The target was a DUF4174 domain-containing protein from Terriglobus roseus, and the sequence used may be just one domain of it. The site was made up largely of loops, with a few helical residues alongside, and it mixed hydrophobic and polar side chains with backbone groups available for hydrogen bonding.

Target sequence: MKTSATALLVTASAVATGAQQAPQDLLADLHHLARPVLIFGSAGDARVNEQYSALKDHAAESNDRQMHVILLCDTPLPQFQDGGAKPEMSVATLAEQQALRKRFHVAPEAFAVILVGKDGGEKLRSDRPVTWERLQSTIDAMPMRQQEMRSKPQ

Starting binder, a 121-residue nanobody (VHH): QVQLVETGGGSVQAGDSLTLSCAASERISSFLSMGWYRQVPGKEREPVAALNIERGSTNYADSVEGRFTISRDNAKNTMYLRMSSLKPEDTAVYYCAAVSRKRGYLSDFYWGQGTQVTVSS

Folding the sequences together gives this model.
């Protein structure tokens, strides 16, 4: 019986190259996993906080629908409240903001709310904040959401 | 894991200046954004100033623009809020905050414990 205790030390010198920082494709990461809600705004845009608050007020329902808020604002520190559930969310990097504004044809500084389905398709777009009820009804009309609801235990 | 500690609060008179500091337990360059919030008892925390770490751009609430300046010192892992021309309406507990994205698309939010600023007439 051969016992080999030779430890092969392969030191992979991972040269950390920061030479290429391509924009991350947040929507590819969420494809088939979530329904992104893109909230575009300029720095300090009160409509961004208004839209976020509508989702925060319904955080458990948002998470049940696998919604994912993406804040696409230059300095997106949204107003927080005490405790409670929060929607799943991302704060976009500058590169991600620029890429998504281009992809969805949202002008620099413009406000927009865009709901994207799990299939990656745009399902709703508004140049003003939308109500929770409008988001809810849009999602609940989708065939994939209706199938999810039939599969959940009561 | 991430800790933010505010210092520099206190009592001053209207018209005075005060500088708040926020020391971070991680390098500031690892955050997407940092900022200051304030809270008056019985109200929600409101944003005061924000700093985008990647670009260095700043944003201020209308009520403080022109009087407050957010800045950072990367070598000290510290963010600052320089407050000038203070008014009694600026009386609040001030919190620093930071946002990171360490797990692909998820964001984590961090808060300090707060520091009291009191501005007397």
């Amino acid at each position: 019986m051969k016992t080999s205790a030779t430890a092969l030390l392969v030191t992979a010198s991972a040269v950390a190259t920061g030479a290429q920082q391509a924009p991350q494709d947040l929507l590819a990461d969420l494809h088939h996993l979530a329904r992104p809600v893109l909230i575009f705004g300029s720095a300090g845009d009160a409509r961004v906080n208004e839209q976020y608050s509508a989702l925060k007020d319904h955080a458990a329902e948002s998470n049940d629908r696998q919604m994912h808020v993406i804040l696409l604002c230059d300095t997106p520190l949204p107003q927080f409240q005490d405790g409670g559930a929060k929607p799943e969310m991302s704060v976009a990097t500058l590169a991600e903001q620029q890429a998504l504004r281009k992809r969805f044809h949202v002008a620099p500084e413009a406000f927009a709310v865009i709901l994207v389905g799990k299939d990656g398709g745009e399902k709703l777009r508004s140049d003003r904040p939308v109500t929770w009820e409008r988001l809810q009804s849009t999602i609940d009309a989708m065939p994939m959401r209706q199938q999810e609801m039939r599969s959940k235990p009561q | 894991q991430v800790q933010l500690v505010e210092t520099g609060g206190g009592s001053v008179q209207a018209g005075d200046s005060l500088t708040l500091s926020c020391a971070a337990s991680e390098r500031i360059s690892s955050f997407l954004s940092m900022g200051w919030y304030r809270q008056v008892p019985g109200k929600e925390r409101e944003p005061v100033a924000a700093l985008n770490i990647e670009r260095g751009s700043t944003n201020y609430a209308d009520s403080v623009e022109g009087r407050f300046t957010i800045s950072r010192d990367n070598a000290k892992n510290t963010m600052y809020l320089r407050m000038s021309s203070l008014k009694p309406e600026d009386t609040a507990v001030y919190y620093c905050a930071a946002v990171s994205r360490k797990r692909g698309y998820l964001s984590d939010f961090y808060w300090g414990q707060g520091t009291q600023v009191t501005v007397s007439s």

All structures and binding outcomes here came from computation, and none was measured. Residues were numbered sequentially along each chain, not by an antibody scheme. Each mutant was built on the best design so far, the incumbent, and compared with it.

In the starting model, the binder's CDR2 lay against target D74, T75, L77 and L94, while framework residues Y37, E44, R45 and W111 met the target stretch from L77 to Q81. CDR3 ran along target M89 to V91, with binder R101 forming a salt bridge to target E96. From CDR1, L32 also touched target V91.

The first mutant, N59D/Y105W/L106M/F109R, was predicted to be severely damaging. In the starting binder, N59 in CDR2 had rested on target T75. In CDR3, Y105 had lain against target L26, D29, L30 and H68, L106 had only grazed the surface, and F109 had nestled among target P78, F80, M89 and V91. The mutant could not be placed reliably, so its contacts were unknown. Putting a charged arginine into the hydrophobic surroundings of F109 was a plausible cause, but the four substitutions could not be separated.

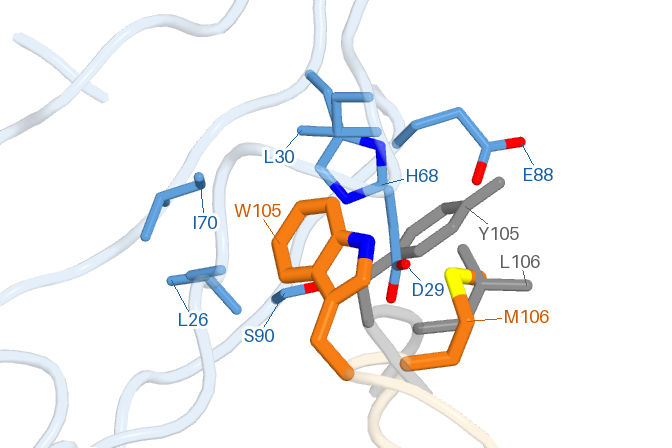
Binder substitutions Y105W and L106M near target L26, D29, L30, H68 and S90, with old side chains in gray, new ones in orange and target residues in blue. Dashes in these pictures mark polar contacts in a single prediction; the text goes by what most predictions agree on, which may be fewer bonds.

M34S/S107L came out far behind the starting design in the prediction. Binder M34 in CDR1 had made only marginal contact with target L77. S107 in CDR3 was much more involved, sitting against target S90 and hydrogen bonding to the backbone of target M89 and V91. No dependable pose emerged. Leucine may have been too bulky for so close an approach, although losing the methionine could also have disturbed the nanobody's own packing.

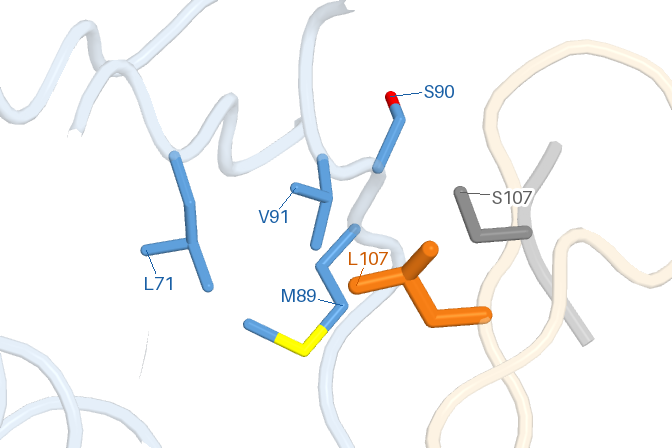
Binder S107L beside target L71, M89, S90 and V91.

S107I alone was strongly disfavored by the calculation. The binding pose again became uncertain, this time with only position 107 responsible. Isoleucine branches right next to the main chain and has no hydroxyl, so it probably could neither fit where serine lay against target M89 to V91 nor supply its polar contact.

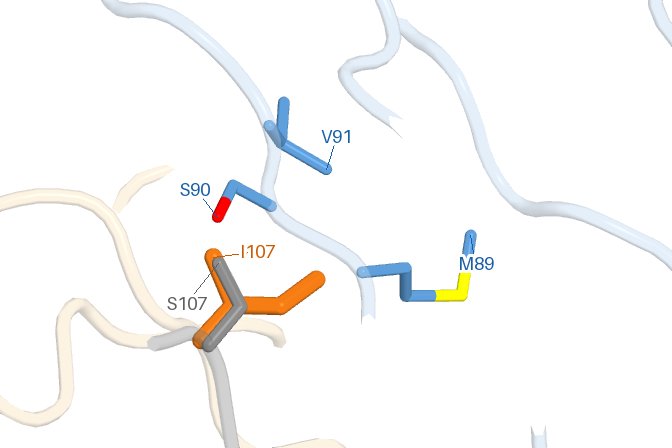
Binder S107I with target M89, S90 and V91.

N59S/F109Y was predicted to strengthen binding and became the incumbent. In CDR2, S59 formed a hydrogen bond to target T75, which asparagine had merely touched. In CDR3, Y109 kept the aromatic contacts with target P78, F80 and M89 but no longer reached V91. Elsewhere, binder Y37 gained contact with target F80 and binder Q39 hydrogen bonded to target D82, while binder E54 lost its bond to the backbone of target L94. A short hydroxyl side chain seemed a good match for the threonine, though either substitution could have produced the gain.

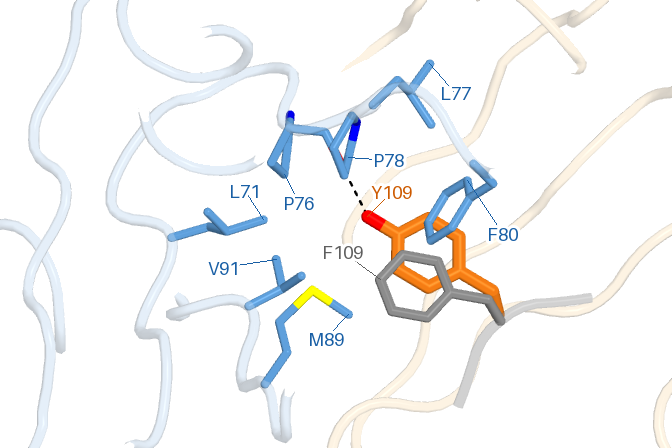
Binder F109Y among target P76, L77, P78, F80, M89 and V91.

S107F, made on this new incumbent, was predicted to weaken binding sharply. Binder S107 had still been pressed against target S90 and V91 and bonded to the backbone there, and with phenylalanine the model found no convincing arrangement. Together with leucine and isoleucine, this suggested that large hydrophobic side chains did not suit a place where CDR3 ran so close to the target's main chain.

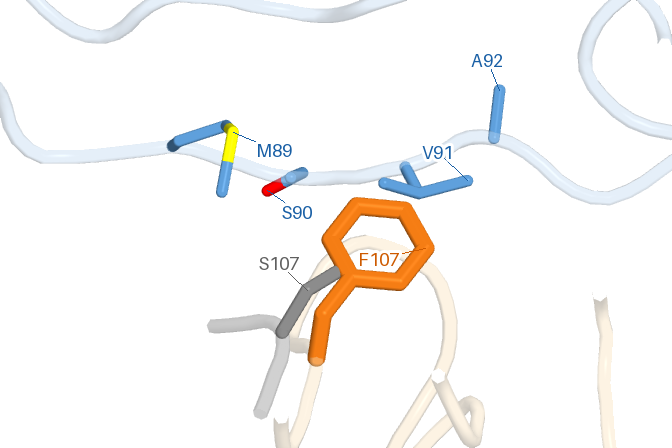
Binder S107F laid onto the earlier design's pose, with target M89, S90, V91 and A92.

S33I/G35N/G104R/Y105H came out ahead in the prediction and was carried forward. In CDR1, I33 made firm contact with target P76, which serine had only brushed, and N35 came just within reach of the same proline. Binder Y37 also settled against target P78.

CDR3, by contrast, gave up contacts. H105 kept none of the tyrosine's interactions with target D29, L30, H68 and S90, and R104, like the glycine before it, had no persistent partner. Binder R101 lost its links to target V91 and E96, and binder S107 lost its backbone bond to target M89. Better hydrophobic coverage of the proline-rich loop may have outweighed these losses, but no single substitution could be credited.

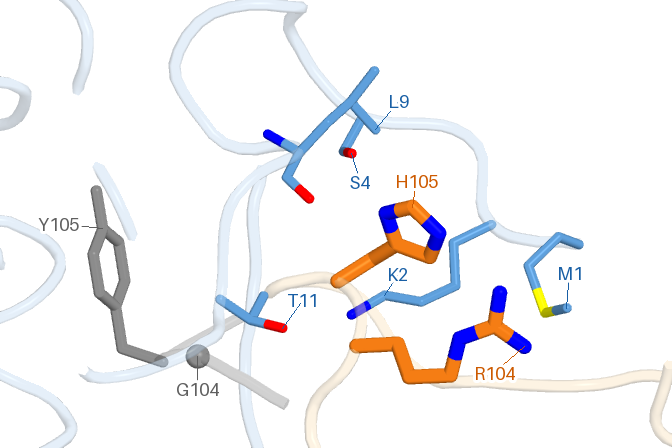
Binder G104R and Y105H, with the old binder laid onto the new pose and target M1, K2, S4, L9 and T11 drawn.

The calculation disfavored L32F. The CDR1 leucine had sat on target V91 and T93, and phenylalanine kept both while adding A92. The contacts therefore did not explain the decline, and touching more of the target did not in itself make a better design.

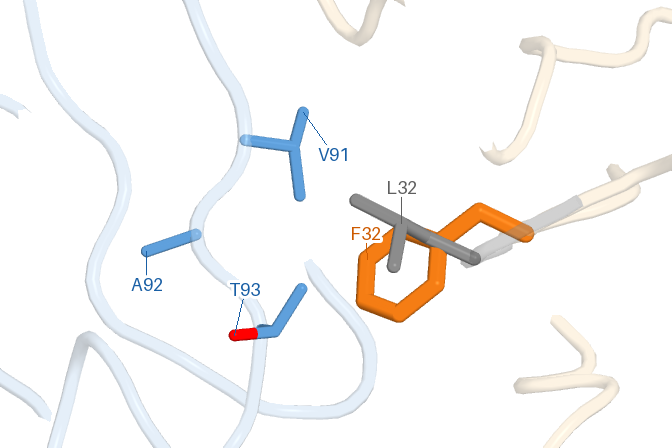
Binder L32F against target V91, A92 and T93.

L32T/I33F, a double substitution in CDR1, was predicted to be highly damaging. The shorter T32 lost target V91 and T93 and scarcely reached A92, whereas F33 stayed on target P76 and extended to V91. The ring apparently did not make up for the missing leucine, or else brought a cost of its own.

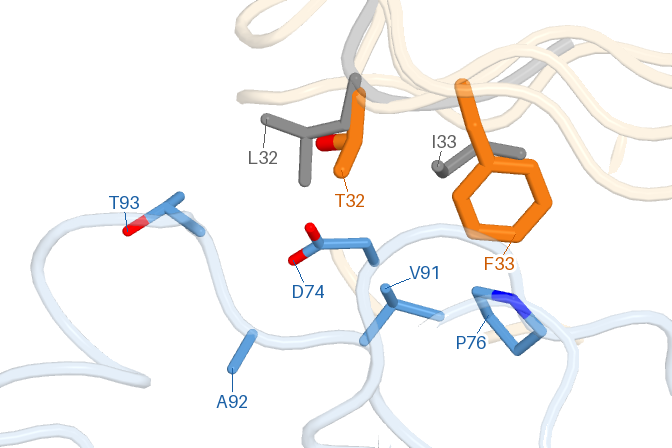
Binder L32T and I33F with target D74, P76, V91, A92 and T93.

L32F/R55Y/S59N/L106M fell far behind the incumbent in the prediction, with no trustworthy pose. In CDR2, binder R55 had formed a salt bridge with target D74 and leaned on target L94, and tyrosine could not supply that charge. S59N removed the serine that bonded to target T75, while L106M altered a CDR3 residue at the edge of the interface. Because L32F was already unfavorable alone, the cost of the other substitutions remained open.

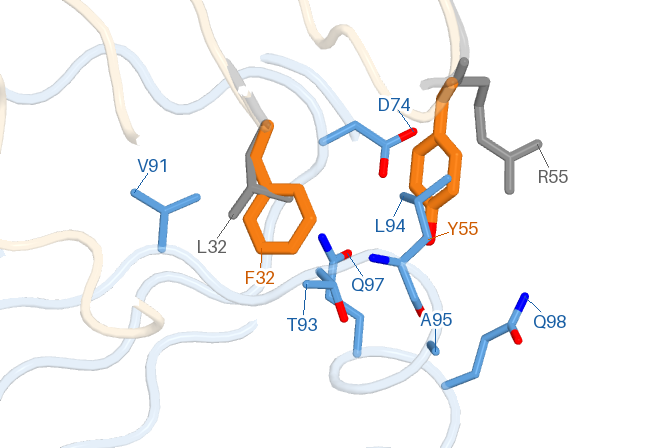
Binder R55Y and L32F laid onto the earlier design's pose, with target D74, V91, T93 and L94.

E54L was predicted to weaken binding greatly. This CDR2 glutamate had lain against target L94, so leucine might have seemed a natural partner, yet the complex could no longer be modelled with confidence. The contacts offered no explanation. The carboxylate may have helped by keeping the loop solvated or holding its shape.

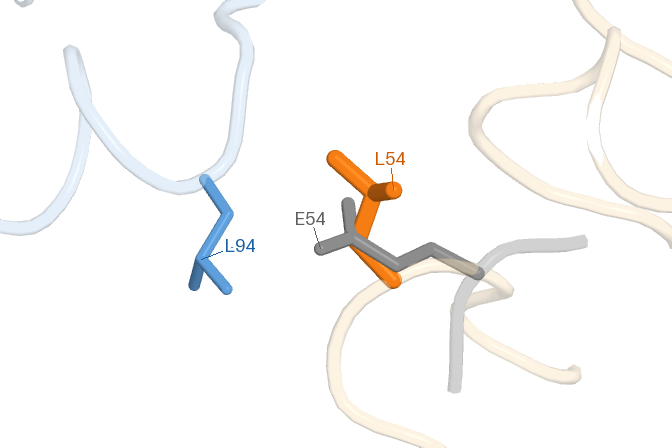
Binder E54L next to target L94.

I33S/E54Q was disfavored by the calculation, and the pose moved. Binder S33 lost hold of target P76, and Q54 only skimmed target T93 and L94. Binder H105 gained a backbone hydrogen bond to target S90, but binder L32 left target T93 and binder Y37 stopped packing against target P78. The result was consistent with useful roles for both isoleucine and glutamate, without isolating either.

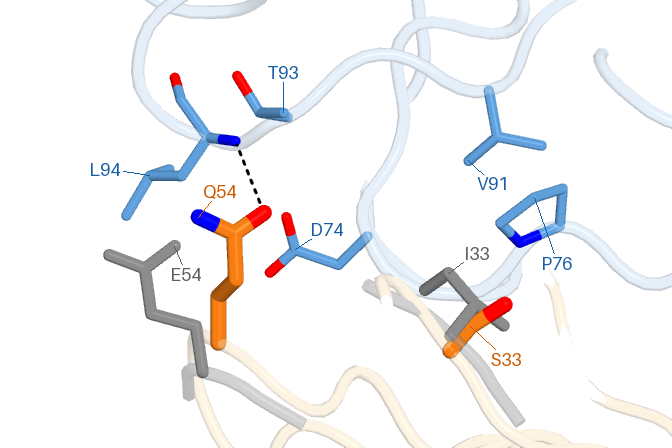
Binder I33S and E54Q with target D74, P76, V91, T93 and L94.

For L32F/A50Y, the predicted damage was severe. Binder A50 in CDR2 had fitted against target T75 and L77, and the mutant yielded no credible pose. Since L32F alone had cost less and still docked, tyrosine probably added a clash in a space that suited a methyl group.

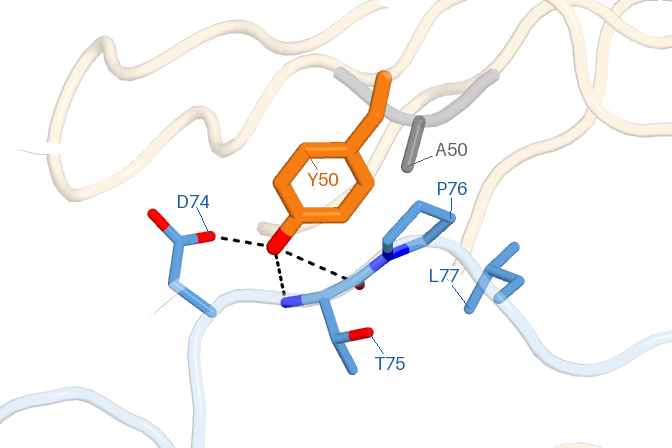
Binder A50Y with target D74, T75, P76 and L77.

I33K came out far behind in the prediction. The CDR1 lysine traded packing on target P76 for hydrogen bonds to the backbone of target C73 and T75, and the binder shifted. Binder P47 and A50 now touched the proline, while binder Y37 bonded to the backbone of target L77 and lost P78 and F80. The new polar contacts seemed a poor exchange for that hydrophobic fit, perhaps because a charge is costly to bury.

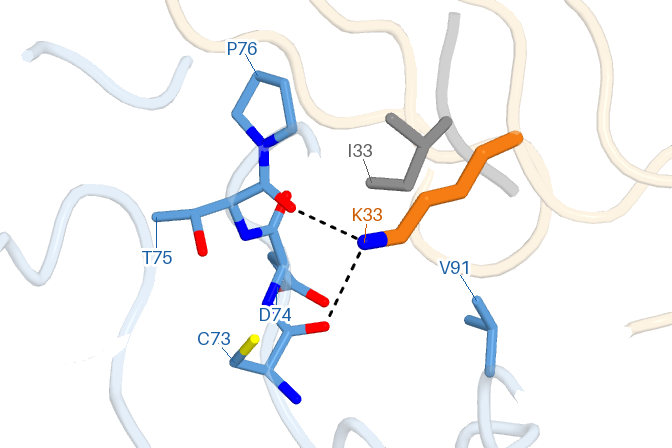
Binder I33K near target C73, D74, T75, P76 and V91.

The calculation strongly disfavored S59L/R104W/H105Q/Y110F. Binder L59 replaced the hydrogen bond to target T75 with packing against target G44, T75 and L77. In CDR3, W104 reached target L26, D29 and L30, Q105 grazed target M89, and position 110 stayed out of contact. The pose changed, restoring the bonds from binder E54 to target L94 and binder S107 to target M89. However, binder Y37 lost its packing on target P78 and F80, and binder A50 left target L77. As with I33K, new contacts came at the expense of the central loop, which may explain the outcome.

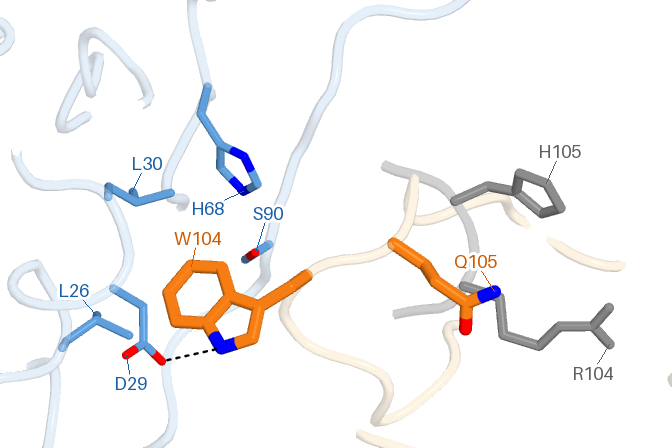
Binder R104W and H105Q, with the old binder laid onto the new pose and target L26, D29, L30, H68 and S90 drawn.

V99A was predicted to be advantageous and became the incumbent. The CDR3 valine had rested on target V91, which alanine hardly reached. Binder I33 now contacted V91 as well, binder R45 met target F80, and binder R104 met target S90. Binder Y37 lost its packing on target P78, so that contact was not essential, and binder Y109 left target F80. The smaller side chain probably gave its neighbors room to settle against the target.

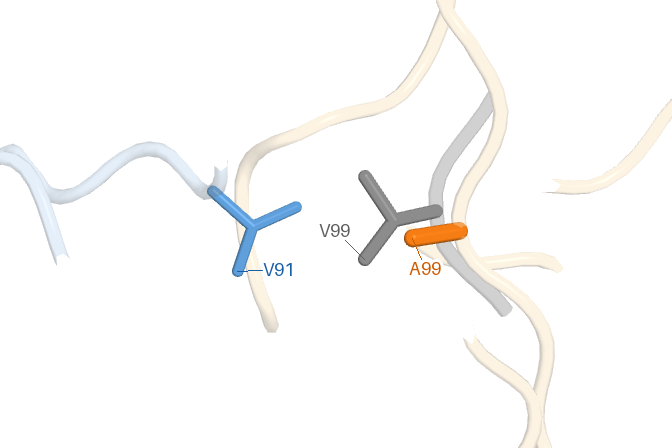
Binder V99A beside target V91.

The best design overall carried S33I/G35N/N59S/V99A/G104R/Y105H/F109Y. It came out far ahead of the start in the prediction, with a confidently modelled interface.

Final sequence: QVQLVETGGGSVQAGDSLTLSCAASERISSFLIMNWYRQVPGKEREPVAALNIERGSTSYADSVEGRFTISRDNAKNTMYLRMSSLKPEDTAVYYCAAASRKRRHLSDYYWGQGTQVTVSS

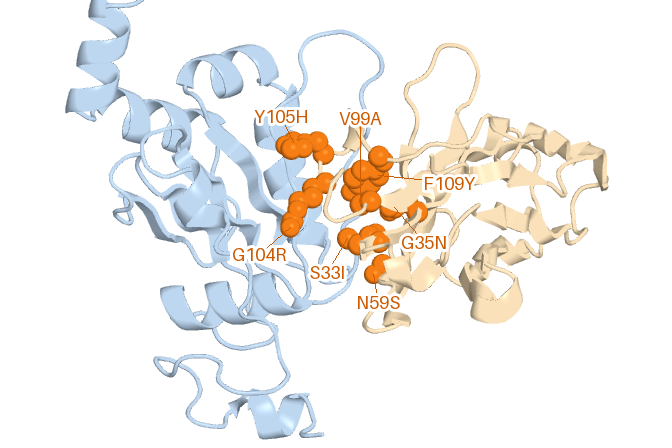
The whole final complex, with the target in pale blue, the binder in pale orange and the side chains that differ from the start as orange spheres.

The predictions favored a binder that covered the target loop from D74 to D82 and also reached M89 to E96. Hydrophobic packing came from binder I33 on target P76 and V91, L32 on target T93, and A50 on target T75 and L77. Binder Y37, R45, L106 and W111 gathered around target F80. Polar side chains bordered these contacts: binder N52, R55 and S57 engaged target D74, S59 bonded to target G44 and T75, and Q39 and R45 engaged target D82. In the final model, binder R104 also bonded to the backbone of target V91 and formed a salt bridge with E96. Many of these binder residues were never varied alone, so their importance rested on the modelled contacts.

The clearest predicted preferences in the binder were leucine over phenylalanine at 32, isoleucine over lysine at 33, glutamate over leucine at 54, and alanine over valine at 99. Combined substitutions also pointed, less firmly, to alanine at 50 and serine at 59. The calculation argued against large hydrophobic residues at 107, at least in the early designs where they were tried, and against gaining new contacts at the cost of the fit along target P76 to F80.